User: The target is 30S ribosomal protein S9 from Methylobacterium: MRNRSFAVRKARKGWGVYCARTGEPVRVNGREQTGLPRETAAELATSLKILAYIQAEFDQRRASNPHTLH

The starting binder is this nanobody, numbered sequentially along its chain: QVQLVESGGGLVQAGGSLRLSCAASGFTLSKKVVGWYRQAPGKQRELVAAINNFSIAVYADFVKGRFTISRGNAKNTVYLQMNSLSVEDTAVYYCATSENPFAFLRDPGYWGQGTQVTVSS

Predicted complex (target, then binder):
């Protein structure tokens, strides 16, 4: 989960959160995140971005640690 | 008024398990990014795992497959289930959160006092 964009889009019913790279809806516990209130979709997109930043930091720490398997 | 309290630490034999709890008072934790950190003697504090307000979690590689972060939706509490513990897991464990999600990335402003985990060989 790199720091990739998540798009919030209005649909026929409610709002959804989509992976900008693939255009597919984000899934949480197997459930597509569509048909949401606008504020909920925005919150989810922000929260996914935060987790992506945290994951990138974990990856960077591993890469820069001289005692890892590199 | 805003307070985080960790519990569930203690002494455990290598290979054992512990479940840590982080209970919040004065605010709703379910809408927050929450992280578990640990600090071993003589080492810098390090992030172990984080969970967002949609219960999506990320983990440091050194705990992958052994630790699980989760939410207790009725108890305003976040948990860390720690399995297959080894001596290298000995540390004070802290939970932390922030007023807004982007503040979490720099320095969470809200920390518990910590709970000691000691793994004996």
């Amino acid at each position: 989960m790199r720091n990739r964009s998540f798009a919030v889009r209005k649909a026929r019913k409610g709002w959804g959160v989509y992976c900008a790279r693939t255009g597919e809806p984000v899934r949480v516990n197997g459930r597509e995140q569509t048909g949401l209130p606008r504020e909920t979709a925005a919150e989810l997109a922000t929260s996914l971005k935060i987790l992506a930043y945290i994951q990138a930091e974990f990856d960077q720490r591993r890469a820069s640690n001289p005692h890892t398997l590199h | 008024q805003v307070q985080l309290v960790e519990s569930g630490g203690g002494l455990v034999q290598a290979g054992g398990s512990l479940r840590l709890s982080c209970a919040a008072s004065g605010f709703t934790l379910s809408k927050k990014v929450v992280g578990w950190y640990r600090q071993a003697p003589g080492k810098q504090r390090e992030l172990v795992a984080a969970i967002n307000n949609f219960s999506i979690a990320v983990y440091a590689d050194f705990v992958k497959g052994r630790f699980t972060i989760s939410r207790g939706n009725a108890k305003n509490t976040v948990y860390l289930q720690m399995n297959s513990l080894s001596v290298e897991d000995t540390a004070v464990y802290y939970c932390a959160t922030s007023e807004n999600p982007f503040a979490f990335l720099r320095d969470p402003g809200y920390w518990g006092q910590g709970t000691q985990v000691t793994v004996s060989s």

Reply: All structures and binding effects here are computed predictions, not measurements.

User: The binder's CDR2 rests Phe54 against target Thr40, Glu43, Leu44 and Ser47, and Val58 against target Leu51, Ile54 and Phe58. Would Phe54 to Ile with Val58 to Ile be a step backward?

Reply: Yes, predicted binding worsens greatly. The mutant has no reliable placement on the target, so its contacts are unknown. Losing a broad aromatic surface or crowding position 58 could be responsible. The starting design remains the running best.

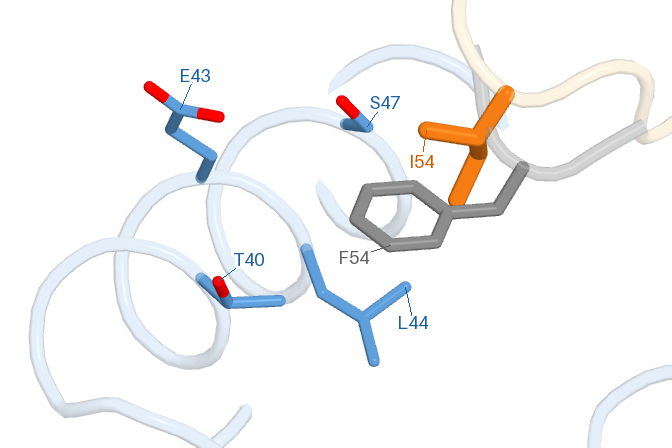
Binder Phe54 to Ile, with the old side chain gray, the new one orange, and target Thr40, Glu43, Leu44 and Ser47 blue. Each close-up shows one of several predicted models, with close polar atoms joined by dashes; the description keeps to bonds found in a majority of the models.

User: Binder Val58 sits on that hydrophobic patch, and Pro101 in CDR3 touches target Ile50. Does Val58 to Leu with Pro101 to Val disrupt association?

Reply: Yes, modelled association is disrupted, and no dependable bound arrangement emerges. Both changes preserve hydrophobicity, so side-chain shape or proline's restraint on the loop may matter.

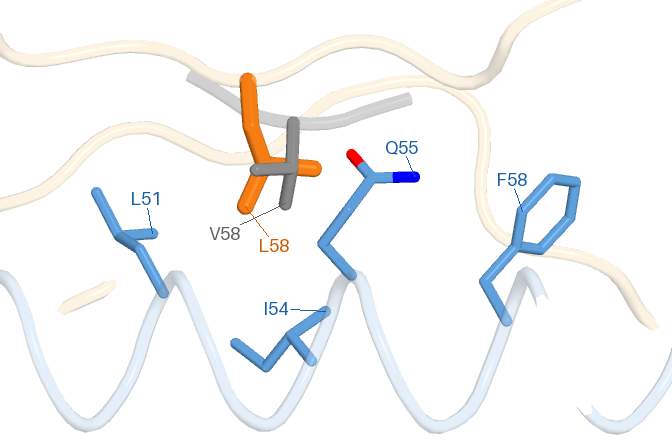
Binder Val58 to Leu, beside target Leu51, Ile54, Gln55 and Phe58.

User: In CDR2, Asn53 hydrogen-bonds to target Ser47, while Tyr59 grazes target Phe58. Does Asn53 to His with Tyr59 to Ile tend to improve or spoil binding?

Reply: It tends to improve predicted binding, and this becomes the running best. His53 gives up the hydrogen bond and only brushes target Glu43, while Ile59 still grazes target Phe58. Binder Lys31 now packs against target Glu43, so the benefit may come indirectly from pairing opposite charges.

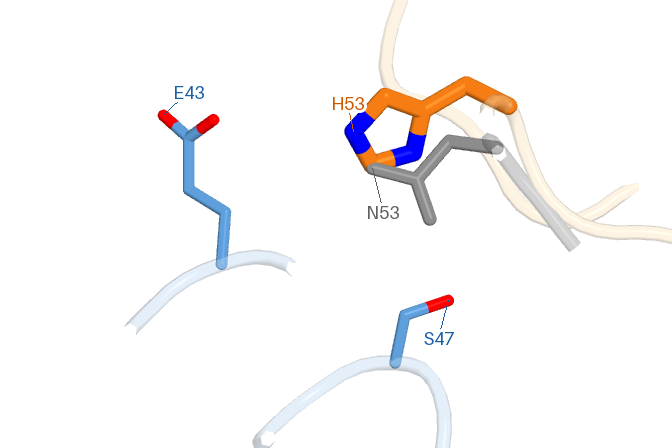
Binder Asn53 to His, beside target Glu43 and Ser47.

User: Lys31 in CDR1 forms a salt bridge with target Glu43, and binder Asn52 hydrogen-bonds to target Ser47. Binder Ile56 meets target Val28, Leu48 and Leu51, and binder Phe104 meets target Ile54. Which direction does binding move with Lys31 to Glu, Asn52 to His, Ile56 to Thr and Phe104 to Pro?

Reply: Sharply downward in the prediction, with no trustworthy placement. Charge repulsion from target Glu43 and lost hydrophobic surface are plausible causes, but the four changes cannot be separated.

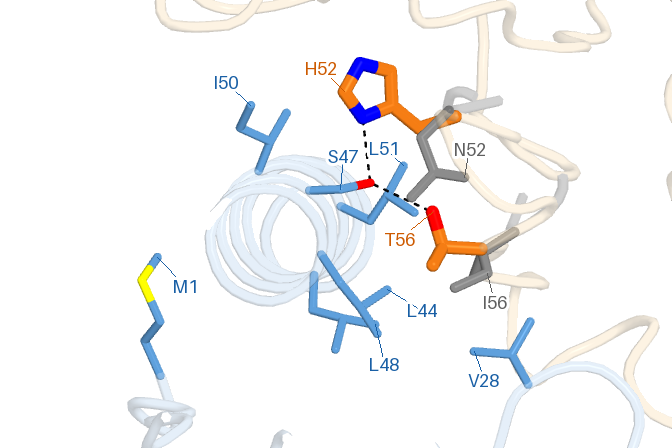
Binder Ile56 to Thr and Asn52 to His, near target Val28, Ser47, Leu48 and Leu51.

User: Binder Val58 contacts target Leu51, Ile54 and Phe58, and Phe102 in CDR3 covers target Thr46 and Ile50. Would Val58 to Phe with Phe102 to Leu be a step backward?

Reply: Yes, computed binding worsens. The new ring reaches target Ile54, Gln55 and Phe58 but leaves Leu51, and Leu102 only skims target Ile50. Binder Phe62 replaces framework Leu47 against target Phe58, suggesting that the added bulk rearranges this patch.

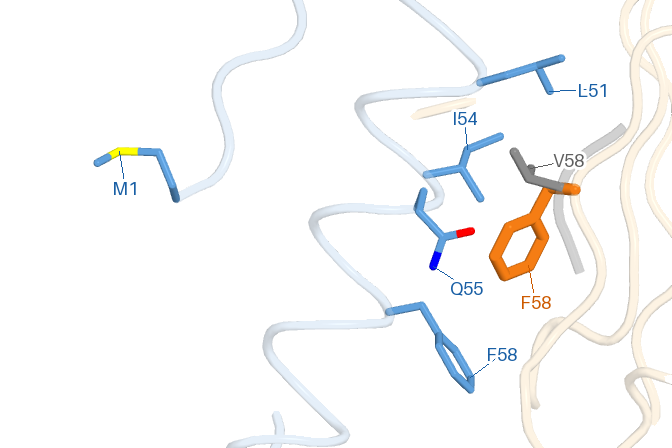
Binder Val58 to Phe, near target Leu51, Ile54, Gln55 and Phe58.

User: Binder Val33 touches target Ile50, and binder Phe54 now touches target Thr40 and Leu44. Binder Ala50 lightly meets target Leu51 and Ile54, where Val58 also packs. Do Val33 to Thr, Ala50 to Tyr, Phe54 to Gln and Val58 to Tyr disrupt association?

Reply: Yes, predicted association is severely disrupted, leaving the binder's position uncertain. Two tyrosines may overfill one patch, while threonine and glutamine make other contacts more polar.

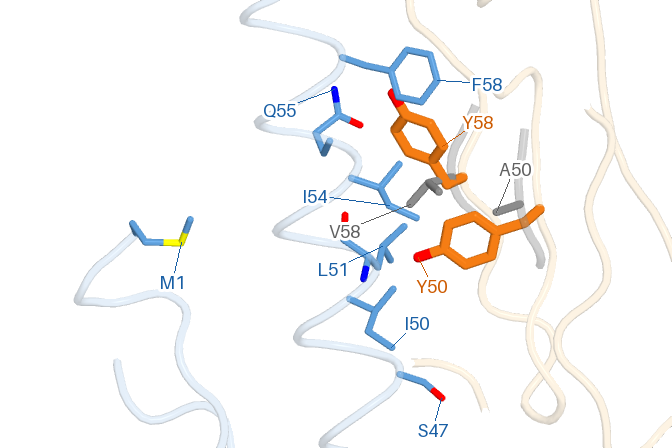
Binder Val58 to Tyr and Ala50 to Tyr, near target Ile50, Leu51, Ile54 and Phe58.

User: Binder Ile59 makes only glancing contact with target Phe58. Does Ile59 to Met tend to improve or spoil binding?

Reply: It seems to do neither in the prediction, so Ile59 stays. Methionine touches the same ring just as lightly, suggesting that this side chain carries little of the interface.

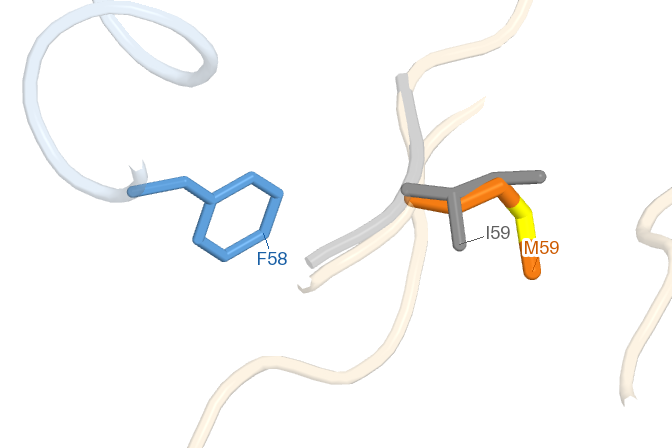
Binder Ile59 to Met, beside target Phe58.

User: Binder Asn52 lies against target Ser47 and Leu51, hydrogen-bonding to the serine. Which direction does binding move with Asn52 to Ser?

Reply: Nowhere; predicted binding stays about flat, and Asn52 is kept. Ser52 retains only the contact with target Leu51. The hydrogen bond may bring little net benefit, since polar groups can also bond to water.

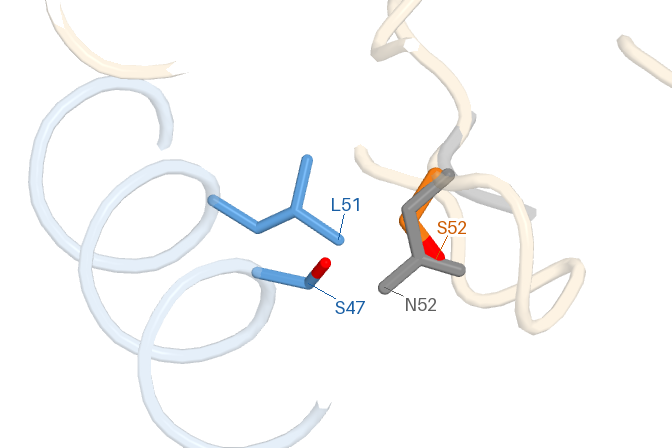
Binder Asn52 to Ser, beside target Ser47 and Leu51.

User: Binder Pro101 rests on target Ile50. Would Pro101 to Trp be a step backward?

Reply: Yes, modelled binding worsens greatly. Trp101 reaches target Ile50 and Ile54, but the binder shifts. New contacts form with target Tyr53, Phe58 and Arg62, while binder Asn52 loses its packing on target Ser47 and Leu51, and binder Ala60 leaves target Phe58. The large ring probably cannot fit the original arrangement.

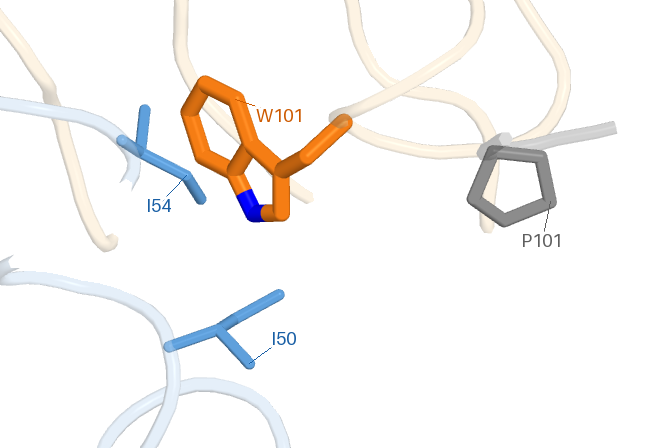
Binder Pro101 to Trp, beside target Ile50 and Ile54, with the old binder laid onto the new pose.

User: In CDR3, Phe104 leans on target Ile54, while Gly109 has no lasting target contact. Does Phe104 to Asn with Gly109 to Asp disrupt association?

Reply: Yes, association is predicted to weaken. Asn104 merely brushes target Ile50, Asp109 makes no stable contact, and binder Leu105 loses target Tyr53. Reduced hydrophobic cover is a likely cause, though replacing glycine could also alter the loop.

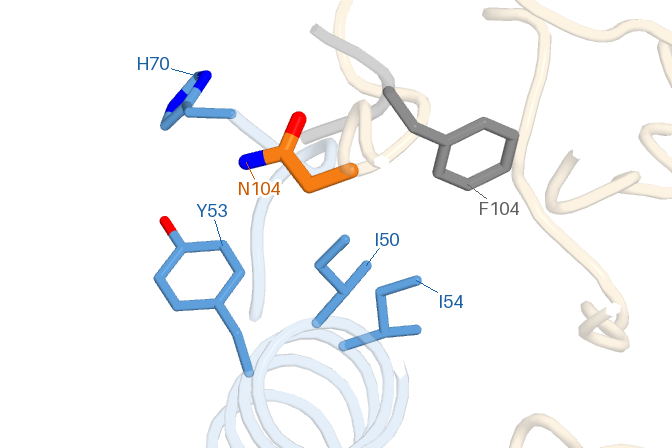
Binder Phe104 to Asn, near target Ile50, Tyr53, Ile54 and His70.

User: Binder Lys31 pairs with target Glu43, and Val58 occupies the patch around target Leu51. Binder Pro101 and Leu105 share target Ile50, with Leu105 also reaching target Tyr53 and Ile54. Do Lys31 to Pro, Val58 to Tyr, Pro101 to Trp and Leu105 to Trp tend to improve or spoil binding?

Reply: They spoil predicted binding badly, and no convincing complex emerges. Trp101 is already harmful alone, and removing the salt bridge while adding more bulk may compound the problem.

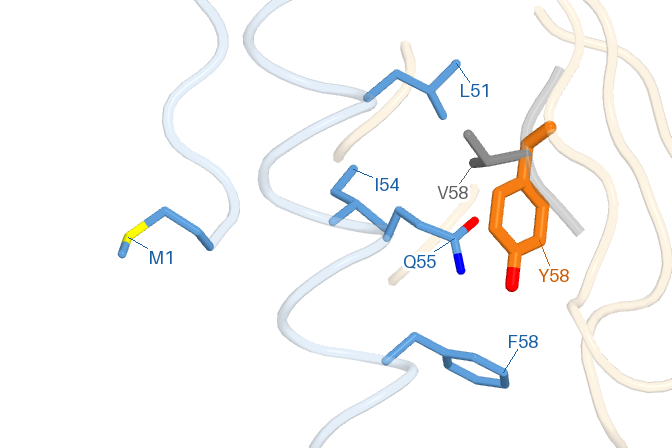
Binder Val58 to Tyr, near target Leu51, Ile54, Gln55 and Phe58.

User: Binder Lys31 both packs against target Glu43 and pairs with its charge. Which direction does binding move with Lys31 to Arg?

Reply: Nowhere much; computed binding stays level, and Lys31 remains. Arginine preserves the packing and the salt bridge, so either positive side chain seems to serve.

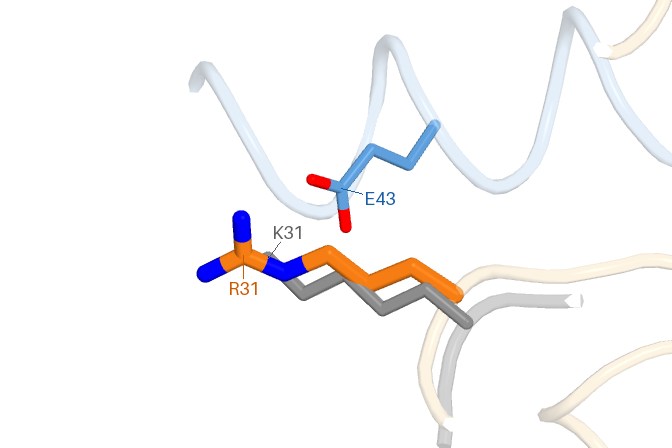
Binder Lys31 to Arg, beside target Glu43.

User: Ile56 in CDR2 nestles among target Val28, Leu48 and Leu51. Would Ile56 to Val be a step backward?

Reply: No, a predicted step forward, giving a new running best. Val56 touches the same target residues, so the contacts do not explain the gain. A slightly smaller branched side chain may simply fit with less strain.

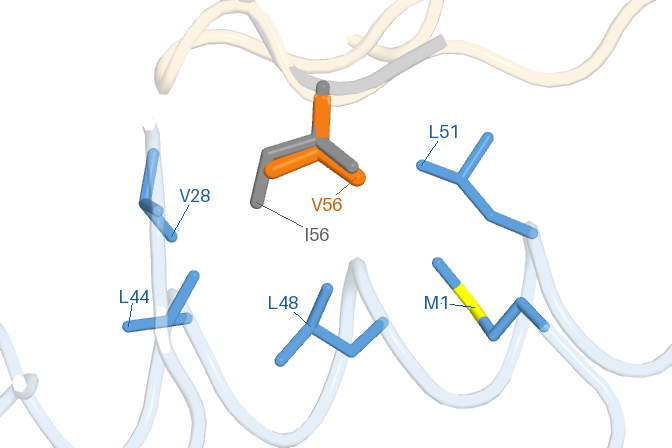
Binder Ile56 to Val, near target Val28, Leu44, Leu48 and Leu51.

User: Binder Val56 now fills that spot, and Phe102 covers target Thr46 and Ile50. Does Val56 to Ile with Phe102 to Asp disrupt association?

Reply: Yes, modelled association is disrupted. Ile56 keeps the same partners, Asp102 hardly reaches target Thr46 and Ile50, and binder Pro101 loses target Thr46. Undoing the favorable valine probably contributes, and a charge beside target Ile50 may add a cost.

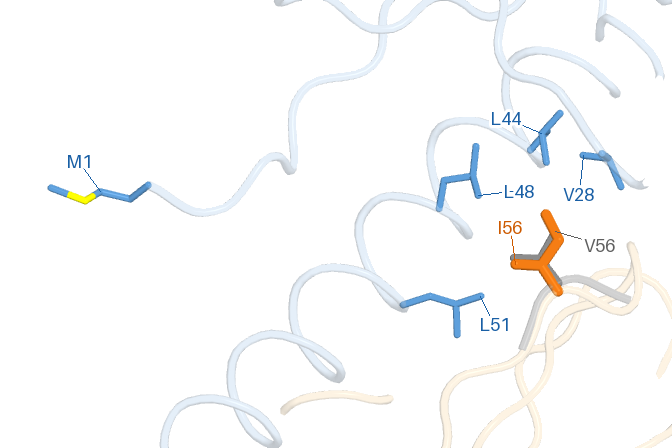
Binder Val56 to Ile, near target Val28, Leu44, Leu48 and Leu51.

User: Binder Val33 now only skims target Ser47, Ile50 and Leu51. Binder Phe54 meets target Thr40 and Leu44, Phe102 meets target Thr46 and Ile50, and Ala103 has no regular partner. Do Val33 to Ile, Phe54 to Trp, Phe102 to Asn and Ala103 to Ser tend to improve or spoil binding?

Reply: They tend to improve predicted binding, and all four enter the running best. Ile33 packs against the residues valine only skims, and Trp54 lies on target Glu43 and Leu44. Asn102 keeps only faint contacts, Ser103 has no steady ones, and binder Pro101 loses target Thr46. Fuller packing at 33 or 54 may outweigh the losses, though no single change can be credited.

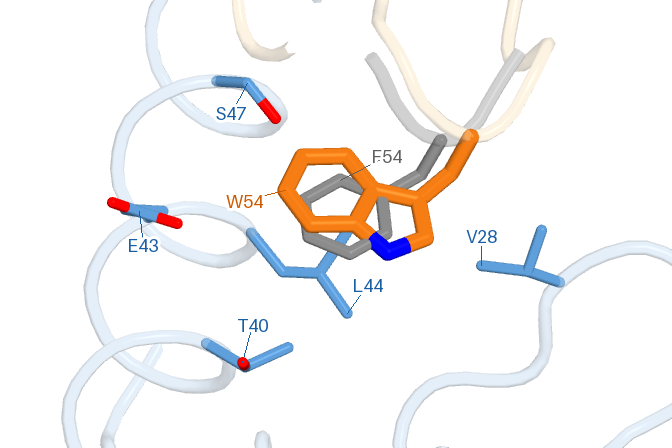
Binder Phe54 to Trp, near target Val28, Thr40, Glu43, Leu44 and Ser47.

User: In CDR2, Ala50 brushes target Leu51 and Ile54, and Ala57 brushes target Leu51. Which direction does binding move with Ala50 to Val and Ala57 to Leu?

Reply: Downward, by prediction. Val50 packs against target Ile54, while Leu57 remains marginal. Binder Trp54 gains target Ser47 and binder Val58 gains target Gln55, but Lys31 loses its packing and salt bridge with target Glu43. Extra bulk may nudge the binder away from that pairing.

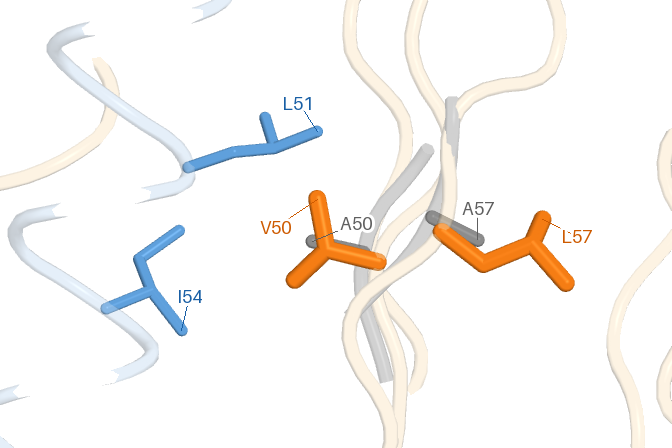
Binder Ala50 to Val and Ala57 to Leu, beside target Leu51 and Ile54.

User: In the running best, Lys31 still pairs with target Glu43. Would Lys31 to Arg be a step backward in this setting?

Reply: No, more like standing still for predicted binding, so Lys31 stays. Arginine again keeps the packing and salt bridge, suggesting that charge matters more here than exact shape.

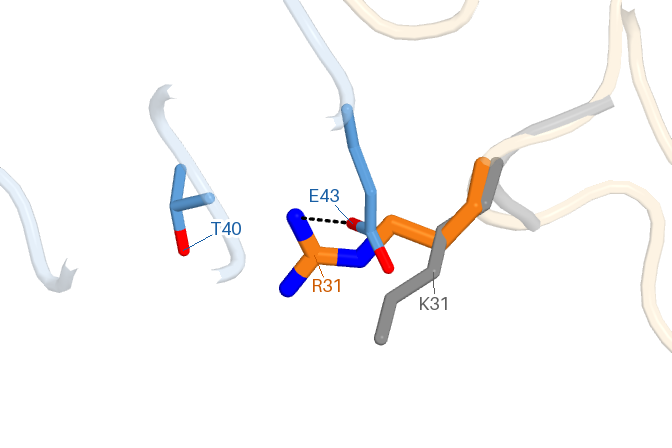
Binder Lys31 to Arg, beside target Thr40 and Glu43.

User: Binder Lys31 holds that salt bridge, and Asn102 grazes target Thr46 and Ile50. Binder Phe104 touches target Ile54, and Leu105 spans target Ile50, Tyr53 and Ile54. Do Lys31 to Asn, Asn102 to Phe, Phe104 to Asn and Leu105 to Arg disrupt association?

Reply: Yes, computed association is disrupted. Asn31 still touches target Glu43, with a hydrogen bond replacing the salt bridge, while Asn104 and Arg105 disengage. Phe102 settles on target Tyr53, Ile54 and Glu57, and binder Pro101 gains target Ile54. That apparently cannot make up for the lost hydrophobic contacts and charge pair.

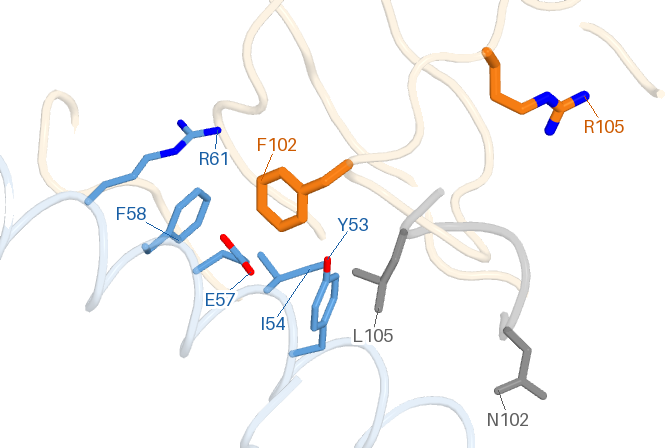
Binder Asn102 to Phe and Leu105 to Arg, near target Tyr53, Ile54, Glu57, Phe58 and Arg61, with the old binder laid onto the new pose.

User: Binder Lys31 pairs with target Glu43, and Ala50 just reaches target Leu51 and Ile54. Does Lys31 to Tyr with Ala50 to Ile tend to improve or spoil binding?

Reply: It tends to spoil predicted binding. Tyr31 touches target Glu43 without a salt bridge. Ile50 presses on target Leu51 and Ile54, and binder Val58 gains target Gln55, but binder Phe104 loses target Ile54. The missing charge, crowding at 50, or both could explain it.

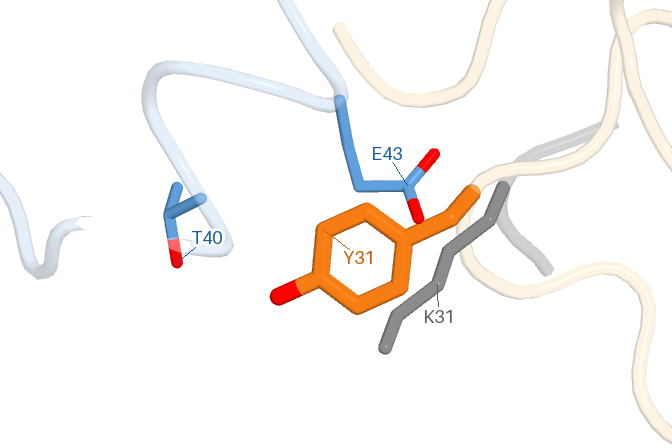
Binder Lys31 to Tyr, beside target Thr40 and Glu43.

User: Which design is best overall?

Reply: It carries Val33 to Ile, Asn53 to His, Phe54 to Trp, Ile56 to Val, Tyr59 to Ile, Phe102 to Asn and Ala103 to Ser: QVQLVESGGGLVQAGGSLRLSCAASGFTLSKKIVGWYRQAPGKQRELVAAINHWSVAVIADFVKGRFTISRGNAKNTVYLQMNSLSVEDTAVYYCATSENPNSFLRDPGYWGQGTQVTVSS

Its predicted binding is far better than the starting design's, with moderate confidence in the modelled interface.

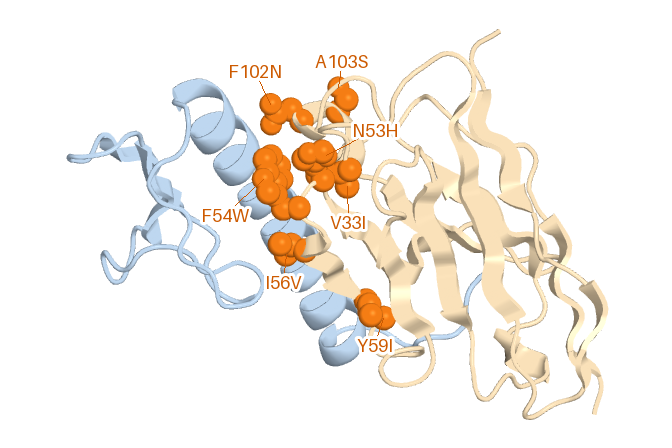
The final complex, with the target pale blue, the binder pale orange, and side chains that differ from the start as orange spheres.

User: What does this target want from a binder?

Reply: The predictions favor closely fitted hydrophobic cover of the target's helical surface at Ile50, Leu51, Tyr53, Ile54 and Phe58. Binder Ile33, Val58, Phe104 and Leu105 supply it, helped by framework Leu47 and Ala60. At binder position 56, beside target Val28, Leu48 and Leu51, valine is favored over isoleucine.

They also favor an aromatic ring at binder position 54, against target Leu44, and lysine or arginine at 31, opposite target Glu43, although the evidence against alternatives comes from combined changes. There is some latitude elsewhere in the binder: 52 accepts serine, 59 accepts methionine, and 102 need not be aromatic.

The clearest thing to avoid is tryptophan in place of binder Pro101. Mutants that enlarge binder Ala50 or Val58, or make Phe104 or Leu105 polar, also have poorer predicted binding, always alongside other changes. Added contacts appear to be a poor trade when they displace the salt bridge or the central hydrophobic packing.